The starting design is a 90-residue helical minibinder modelled against the large ribosomal subunit protein uL30 from TACK group archaea. The structures and binding effects described here are computed predictions, plausible but never measured.

Target: MPLFAVVRIKGTVNVRHDMRITMDLLNVRRKFWASVVPGTDSYMGMLEKVKDFVTYGEIDRETLKLLILKRGVTKNGERITEEVIRRNTNYGGIDEFVDALISEKVKLSDFNWIKPYFRLTPPKGGFKKSTKRPFSDGGELGYRGSSINELLRRMI

Starting design: MEEYTEEELLEYASDYMEVFYDYLEDGDYDEMKRDQGEEFVLKFLNLFADFAGIDPKDYDEIAKEFSSLSDEEYKEFQELFAEVVKEYLQ

The two are predicted to dock like this:
């Protein structure tokens, strides 16, 4: 079962209450927040519901590692480092931590010491296509498959 | 060297204003400077403080004043900040 990265790219103006609840559950309450979720039927249903506000796709190992090291923050505001991981888990560092996540032995949500979201920046070079159309139709919204990794690298 | 239209720069300005306000609203001032580039963040804070007539080191007051901007004040500051963003993106 793949891991999905979810990135909020539309703001909160004129967002229905039920859409806000779903985006809160996905931990993308604010513009340019990202989260990582498993590809369960429940999460895929949530992503479909909010596809006009987010973009998402299968995150690869190297992008996940970069996301955690550059944008990962503890609930105390501390950046996630090798030492932070060793202090809070039985893993030897970031590589074992990421391998456990990718193999789905654990989820990011299993760790109460990590903020459940990642604060990103607007992408370098801007959005190349319309943020009002789906990726499948020449835009930026919704499912983009492995293309999520290129976008994330421009936002980290 | 990338060329940005005026509209693109204004969009970047509002996007970064939202990103920075997110940190300010949560009180994550050290995180903001660390994660978003200290020089760039300080230019934003100093520009806004000057715009609002407040102390650039009073982050709580900056957050309060930013959240209370009228639409006209927001657009006026957005235009000023777009020049800072233009330099940053070069």
């Amino acid at each position: 079962m793949p891991l999905f990265a979810v990135v909020r790219i539309k703001g909160t103006v004129n967002v229905r209450h039920d859409m806000r609840i779903t985006m809160d559950l996905l931990n993308v309450r604010r513009k340019f927040w990202a989260s990582v979720v498993p590809g369960t039927d429940s999460y895929m249903g949530m992503l479909e519901k909010v596809k006009d506000f987010v973009t998402y796709g299968e995150i690869d190992r190297e992008t996940l590692k970069l996301l955690i090291l550059k944008r990962g923050v503890t609930k105390n505001g501390e950046r996630i480092t090798e030492e932070v991981i060793r202090r809070n888990t039985n893993y030897g560092g970031i590589d074992e931590f990421v391998d456990a996540l990718i193999s789905e032995k654990v989820k990011l949500s299993d760790f109460n010491w990590i903020k459940p979201y990642f604060r990103l920046t607007p992408p370098k070079g801007g959005f190349k296509k319309s943020t009002k159309r789906p990726f499948s139709d020449g835009g930026e919204l919704g499912y983009r498959g492995s293309s999520i990794n290129e976008l994330l690298r421009r936002m980290i | 060297m990338e060329e940005y239209t005026e509209e693109e720069l204004l969009e970047y300005a509002s996007d970064y204003m939202e990103v920075f306000y997110d940190y300010l609203e949560d009180g994550d001032y050290d995180e903001m400077k660390r994660d978003q580039g200290e020089e760039f963040v300080l230019k934003f804070l100093n520009l806004f403080a000057d715009f609002a007539g407040i102390d650039p080191k009073d982050y709580d007051e900056i957050a309060k004043e930013f959240s209370s901007l009228s639409d006209e004040e927001y657009k006026e500051f957005q235009e000023l900040f777009a020049e800072v963003v233009k330099e940053y993106l070069q």

The binder's first helix lies across the target. Toward one end, its Tyr12, Asp15, Tyr16 and Val19 cover a patch formed by the target's Phe32 and Pro122. Farther along, its Asp22, Glu25, Asp26 and Asp28 meet the target's basic Arg30, Lys115 and Arg119. The second helix adds Glu31, Arg34 and Asp35, which between them reach the target's Lys115, Arg119, Arg71, Gly77 and Arg79. Each variant is built on the incumbent, the best design so far, and compared with it.

## Variant 1: Y23Q

With Y23Q, the modelled complex seems much more loosely bound. Tyr23, on the first helix, rests against the target's Arg119. Glutamine still reaches it, but the binder's neighbouring Asp22 loses its salt bridge to that arginine and its hold on the target's Trp33. An aromatic ring offers arginine a broad face that an amide cannot, and may thereby organize the surrounding contacts. Tyr23 stays.

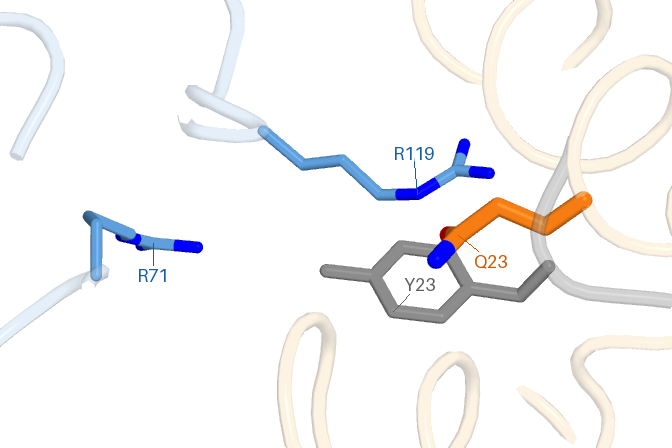
Y23Q near the target's Arg71 and Arg119, with the old side chain in gray, the new one in orange and target residues in blue. These views use one predicted model apiece and draw its polar contacts as dashes; the text counts only contacts that most of the models share.

## Variant 2: D22S

The predicted effect of D22S on affinity is beneficial. Asp22 bridges to the target's Arg30 and Arg119 and hydrogen-bonds to its Trp33. Serine gives these up, but still lies against Arg30 and hydrogen-bonds to Arg119 through side chain and backbone. The binder's Asp26 also gains a bridge to the target's Arg29, while its Glu31 loses the one to Arg119. A small, neutral hydroxyl may fit better among so many binder carboxylates. D22S is carried forward.

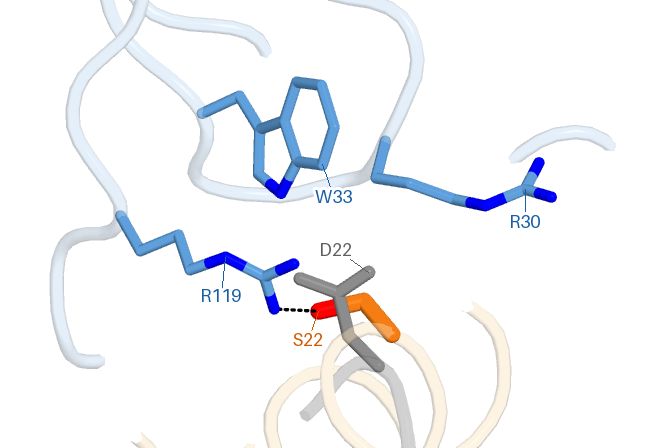
D22S with the target's Arg30, Trp33 and Arg119.

## Variant 3: E2K/K33F

Taken as a pair, E2K/K33F appears to favor binding in the model. In the binder's N-terminal loop, Glu2 only grazes the target's Gly125, whereas lysine hydrogen-bonds to its backbone. Position 33, on the second helix, has no persistent target contact as either residue. The binder's Ser22 gains a hydrogen bond to the target's Trp33 and drops its backbone bond to Arg119. Lys2 offers the more visible explanation, but the two substitutions cannot be separated. Both join the incumbent.

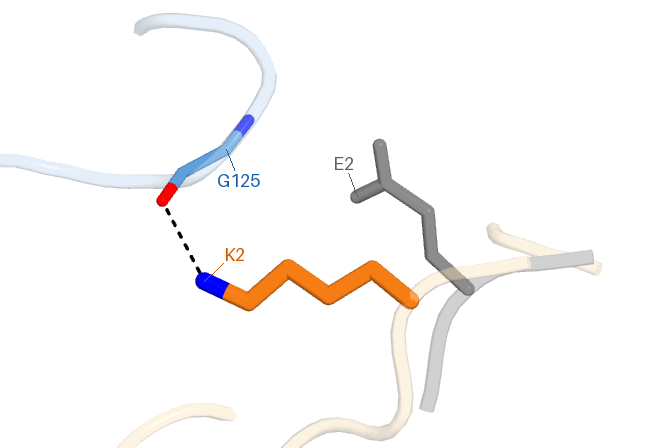
E2K beside the target's Gly125.

## Variant 4: D15S

With D15S, the predicted complex seems more loosely bound. Serine preserves this first-helix position's packing against the target's Phe32 and Pro122, but cannot replace the aspartate's salt bridge to the target's Lys31. The hydrogen bonds from the binder's Lys2 to Gly125 and from its Ser22 to Trp33 also disappear. The charge pair probably helps to seat the helix, and Asp15 is retained.

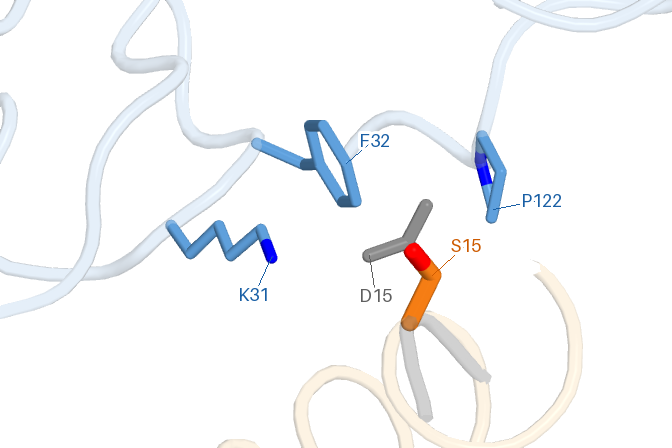
D15S with the target's Lys31, Phe32 and Pro122.

## Variant 5: E31Q/F51K

No real effect on affinity is expected from E31Q/F51K. The binder's Glu31 lies against the target's Gly77 and pairs with Lys115; glutamine does neither, settling against the target's Val73. The binder's Asp35 also loses its bridge to Arg79. Position 51, on the third helix, stays clear of the target. The contacts do not explain why these losses go unpenalized, and the substitutions could be offsetting each other. Neither is kept.

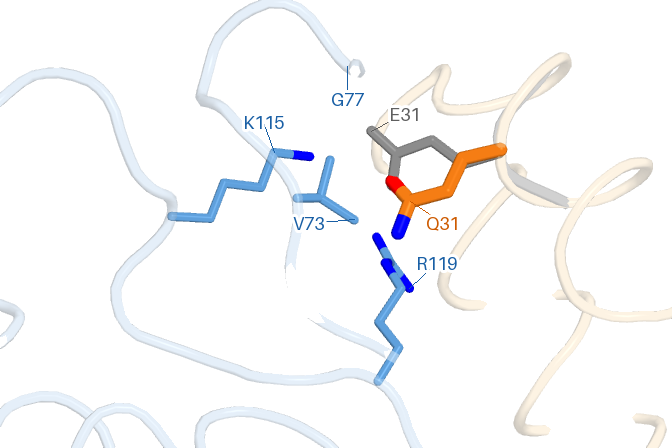
E31Q with the target's Val73, Gly77, Lys115 and Arg119.

## Variant 6: M32L

Taken on its own, M32L appears binding-neutral in the prediction. This exchanges one hydrophobic side chain for another on the second helix, and neither engages the target consistently. The hydrogen bond from the binder's Ser22 to the target's Trp33 vanishes, which suggests that it is not decisive alone. The incumbent stands.

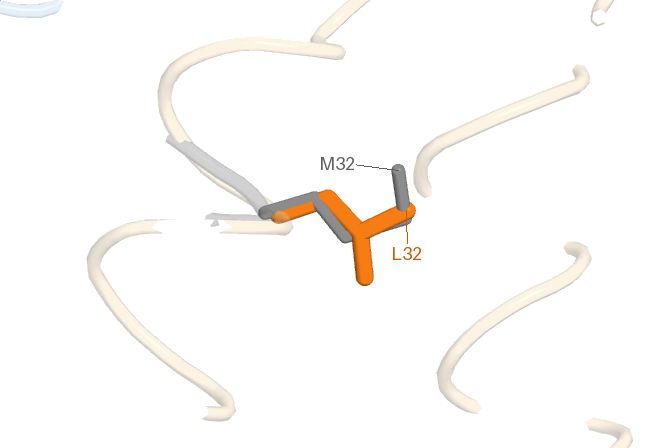
M32L, with no target residue near enough to be drawn.

## Variant 7: E31D

With E31D, the computed complex seems less tightly bound. Aspartate keeps the salt bridge to the target's Lys115 but, being a methylene shorter, no longer rests on Gly77. Charge alone therefore seems insufficient here, and reach may matter as well. Glu31 remains.

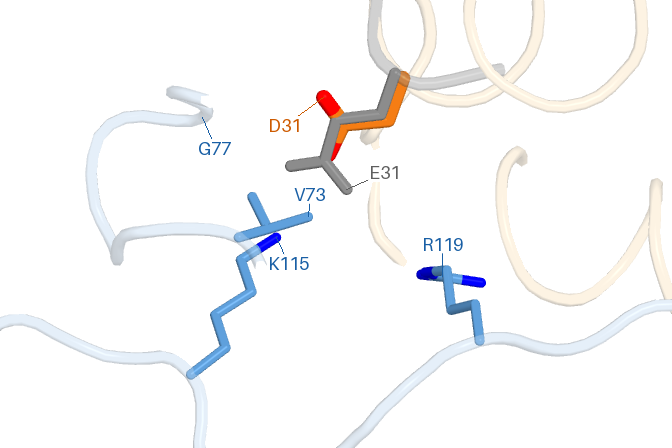
E31D with the target's Val73, Gly77, Lys115 and Arg119.

## Variant 8: Q36L

The expected effect of Q36L on affinity is favorable. Gln36, on the second helix, brushes the target's Arg71 and Thr121, and leucine brushes only Thr121, so direct contact explains little. The gains lie elsewhere: the binder's Tyr16 now packs against Thr121, and its Glu31 recovers the bridge to Arg119. Leucine may help the two helices settle against the target. Q36L is carried forward.

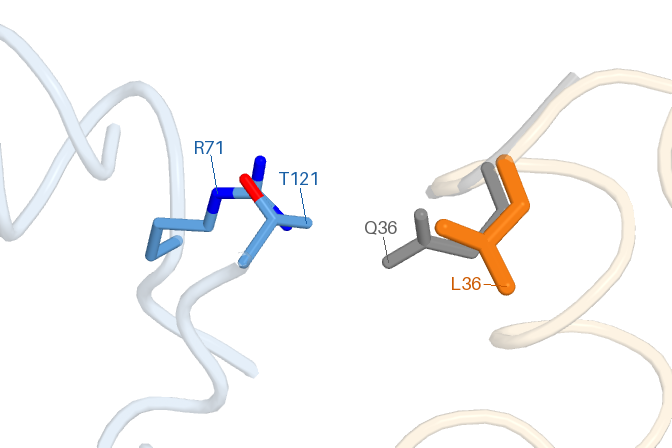
Q36L near the target's Arg71 and Thr121.

## Variant 9: Y16Q/S22K

Taken together, Y16Q/S22K is predicted to disfavor binding strongly. In the incumbent, Tyr16 covers the target's Thr121 and Pro122, and Ser22 hydrogen-bonds to its Trp33 and Arg119. The variant cannot be placed reliably on the target, so its contacts are unknown. Losing the ring could be responsible, as could putting a long cation among target arginines. Both substitutions are discarded.

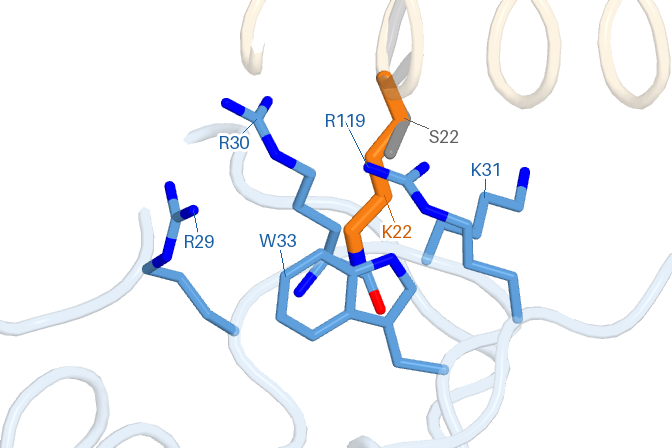
S22K, with the variant laid onto the earlier design's pose, among the target's Arg29, Arg30, Lys31, Trp33 and Arg119.

## Variant 10: D15E/Y16R

With D15E/Y16R, the modelled complex seems far more loosely bound. Again no trustworthy binding arrangement emerges. Glutamate preserves the charge that pairs Asp15 with the target's Lys31 but lengthens the side chain, while arginine replaces the ring on Thr121 and Pro122 with a flexible cation. Loss of Tyr16 is common to this variant and the previous one, which makes it a suspect, although neither isolates it. The incumbent is unchanged.

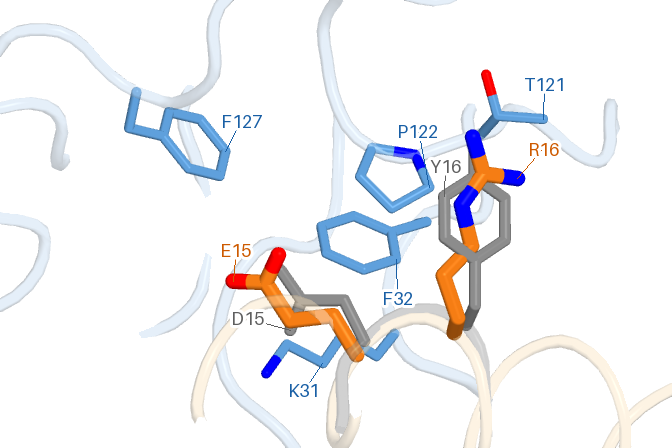
D15E/Y16R with the target's Lys31, Phe32, Thr121, Pro122 and Phe127.

## Variant 11: Y12E/Y23F

Predicted affinity is essentially unaffected by Y12E/Y23F. Tyr12 packs against the target's Pro122 and Gly126 and hydrogen-bonds to the backbone of that loop, whereas glutamate hardly reaches it. Phe23 keeps a ring against the target's Arg119. Elsewhere, the binder's Lys2 settles onto Gly125 and its Asp35 bridges to Arg71, while its Tyr16 leaves Thr121. Tyr12 may matter less than its contacts imply, and the Tyr23 hydroxyl may be dispensable, though compensation is possible. Neither substitution is adopted.

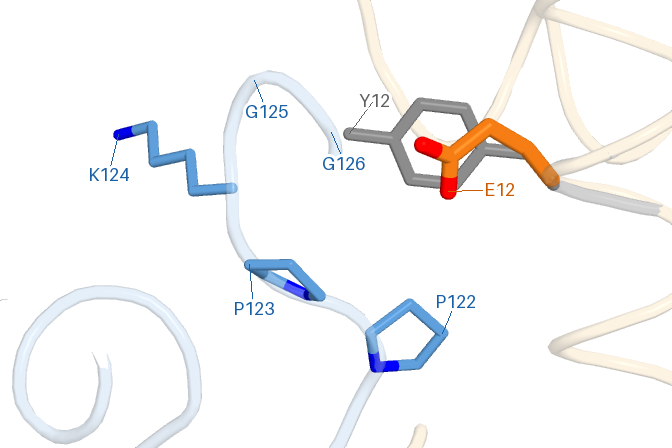
Y12E beside the target loop running from Pro122 to Gly126.

## Variant 12: V19R

Taken on its own, V19R is expected to disfavor binding heavily. Val19 sits midway along the contact face of the first helix, against the target's Phe32. With arginine there, the model finds no convincing way to dock the binder. A long, charged side chain probably cannot be accommodated where a compact hydrophobic one meets the ring. Val19 stays.

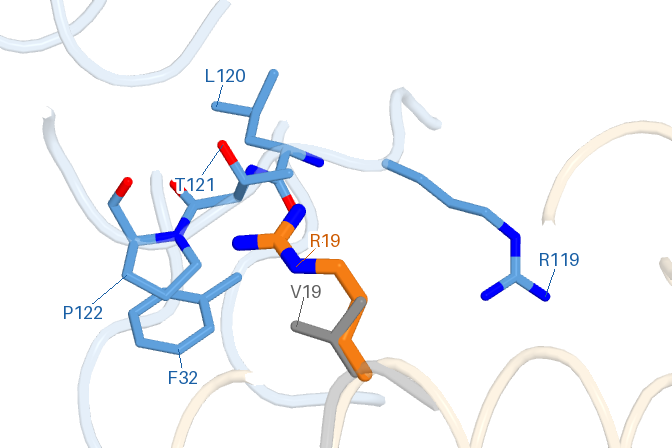
V19R, with the variant superposed on the earlier design's pose, near the target's Phe32 and Arg119 through Pro122.

## Variant 13: V19K

With V19K, the predicted complex seems much less tightly bound. Once more the binder has no dependable placement. Lysine is slimmer than arginine, but it also brings length and positive charge to the contact with the target's Phe32, and these two variants cannot tell us which matters more. The incumbent keeps its valine.

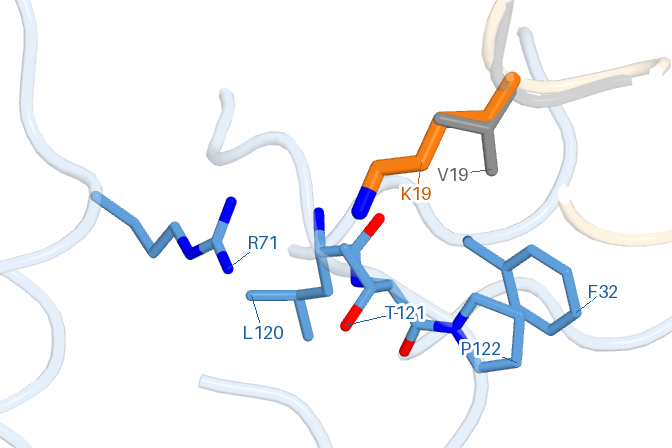
V19K, with the variant superposed on the earlier design's pose, near the target's Phe32, Arg71 and Leu120 through Pro122.

## Variant 14: Y23E

The computed effect of Y23E on affinity is strongly detrimental. Glutamate still lies against the target's Arg119 and even adds a salt bridge to it, but the binder's Ser22 lets go of Trp33 and its Glu31 comes off Gly77. Together with Y23Q and the tolerated variant containing Phe23, this suggests that the position needs a ring more than a complementary charge. Tyr23 is retained.

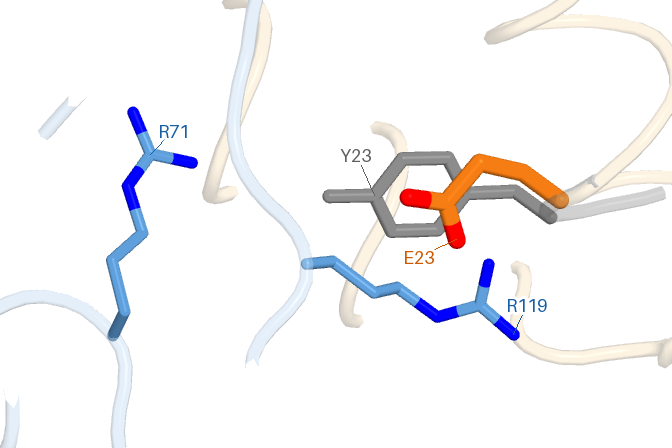
Y23E near the target's Arg71 and Arg119.

## Variant 15: E31Q

Taken on its own, E31Q appears to disfavor binding in the model. In this incumbent, Glu31 lies against the target's Val73 and Gly77 and bridges to Lys115 and Arg119. Glutamine keeps only the Val73 contact, and a new bridge from the binder's Asp35 to Arg71 apparently does not compensate. The same substitution was tolerated earlier, but that was alongside F51K and before Q36L, when Glu31 had no bridge to Arg119 to lose. Either difference could matter. Glu31 stays.

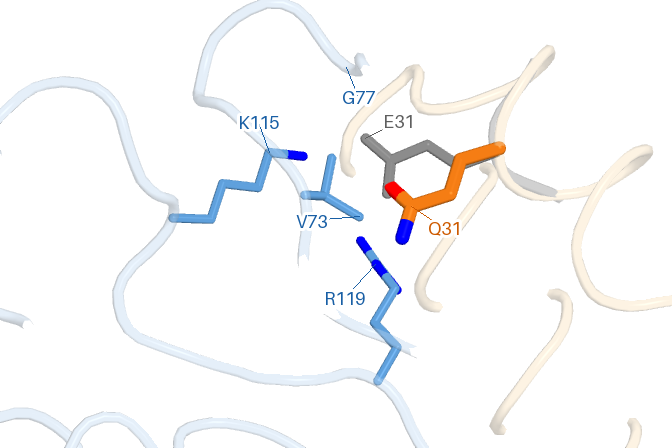
E31Q with the target's Val73, Gly77, Lys115 and Arg119.

## The final design

The best design overall is variant 8, which carries E2K/D22S/K33F/Q36L. It is predicted to bind far better than the starting design, and its interface is modelled with confidence.

Final design: MKEYTEEELLEYASDYMEVFYSYLEDGDYDEMFRDLGEEFVLKFLNLFADFAGIDPKDYDEIAKEFSSLSDEEYKEFQELFAEVVKEYLQ

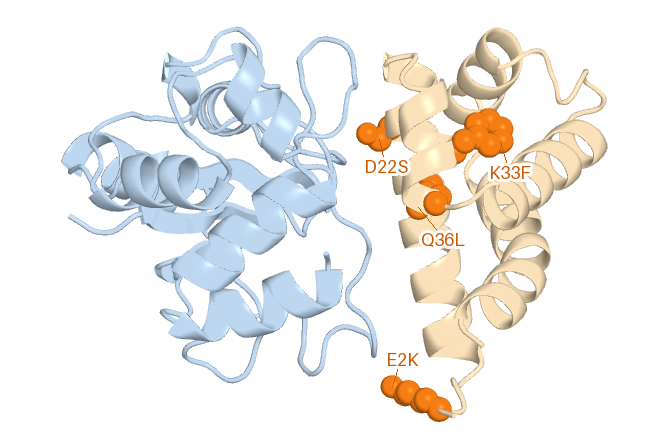
The whole final complex, with the target in pale blue, the binder in pale orange and the side chains that differ from the start as orange spheres.

## What this target wants

The predictions favor a first helix that covers the target's Phe32 and Pro122 and lays a ring against Arg119. On the binder, that means compact, hydrophobic Val19, an aromatic residue at 23 and probably Tyr16, although the last was only ever changed alongside another position. Tyr12 looks more negotiable.

Around this core, the predictions favor well-placed acids. The binder's Asp15 pairs with the target's Lys31, and its Glu31 seems to need both charge and length to span Gly77, Lys115 and Arg119. The binder's Asp26 and Asp28 also bridge to the basic patch, but were never varied. More acid is not automatically better, since serine is preferred to aspartate at 22. At the margins, the models favor Leu36, probably indirectly, and Lys2 together with Phe33.

The changes they disfavor most are long cations at binder position 19, glutamine or glutamate in place of the ring at 23, and the pairs that remove Tyr16. They also count against dropping the charge at 15 and, in the final design, neutralizing Glu31. Shortening that glutamate fared poorly in an earlier incumbent.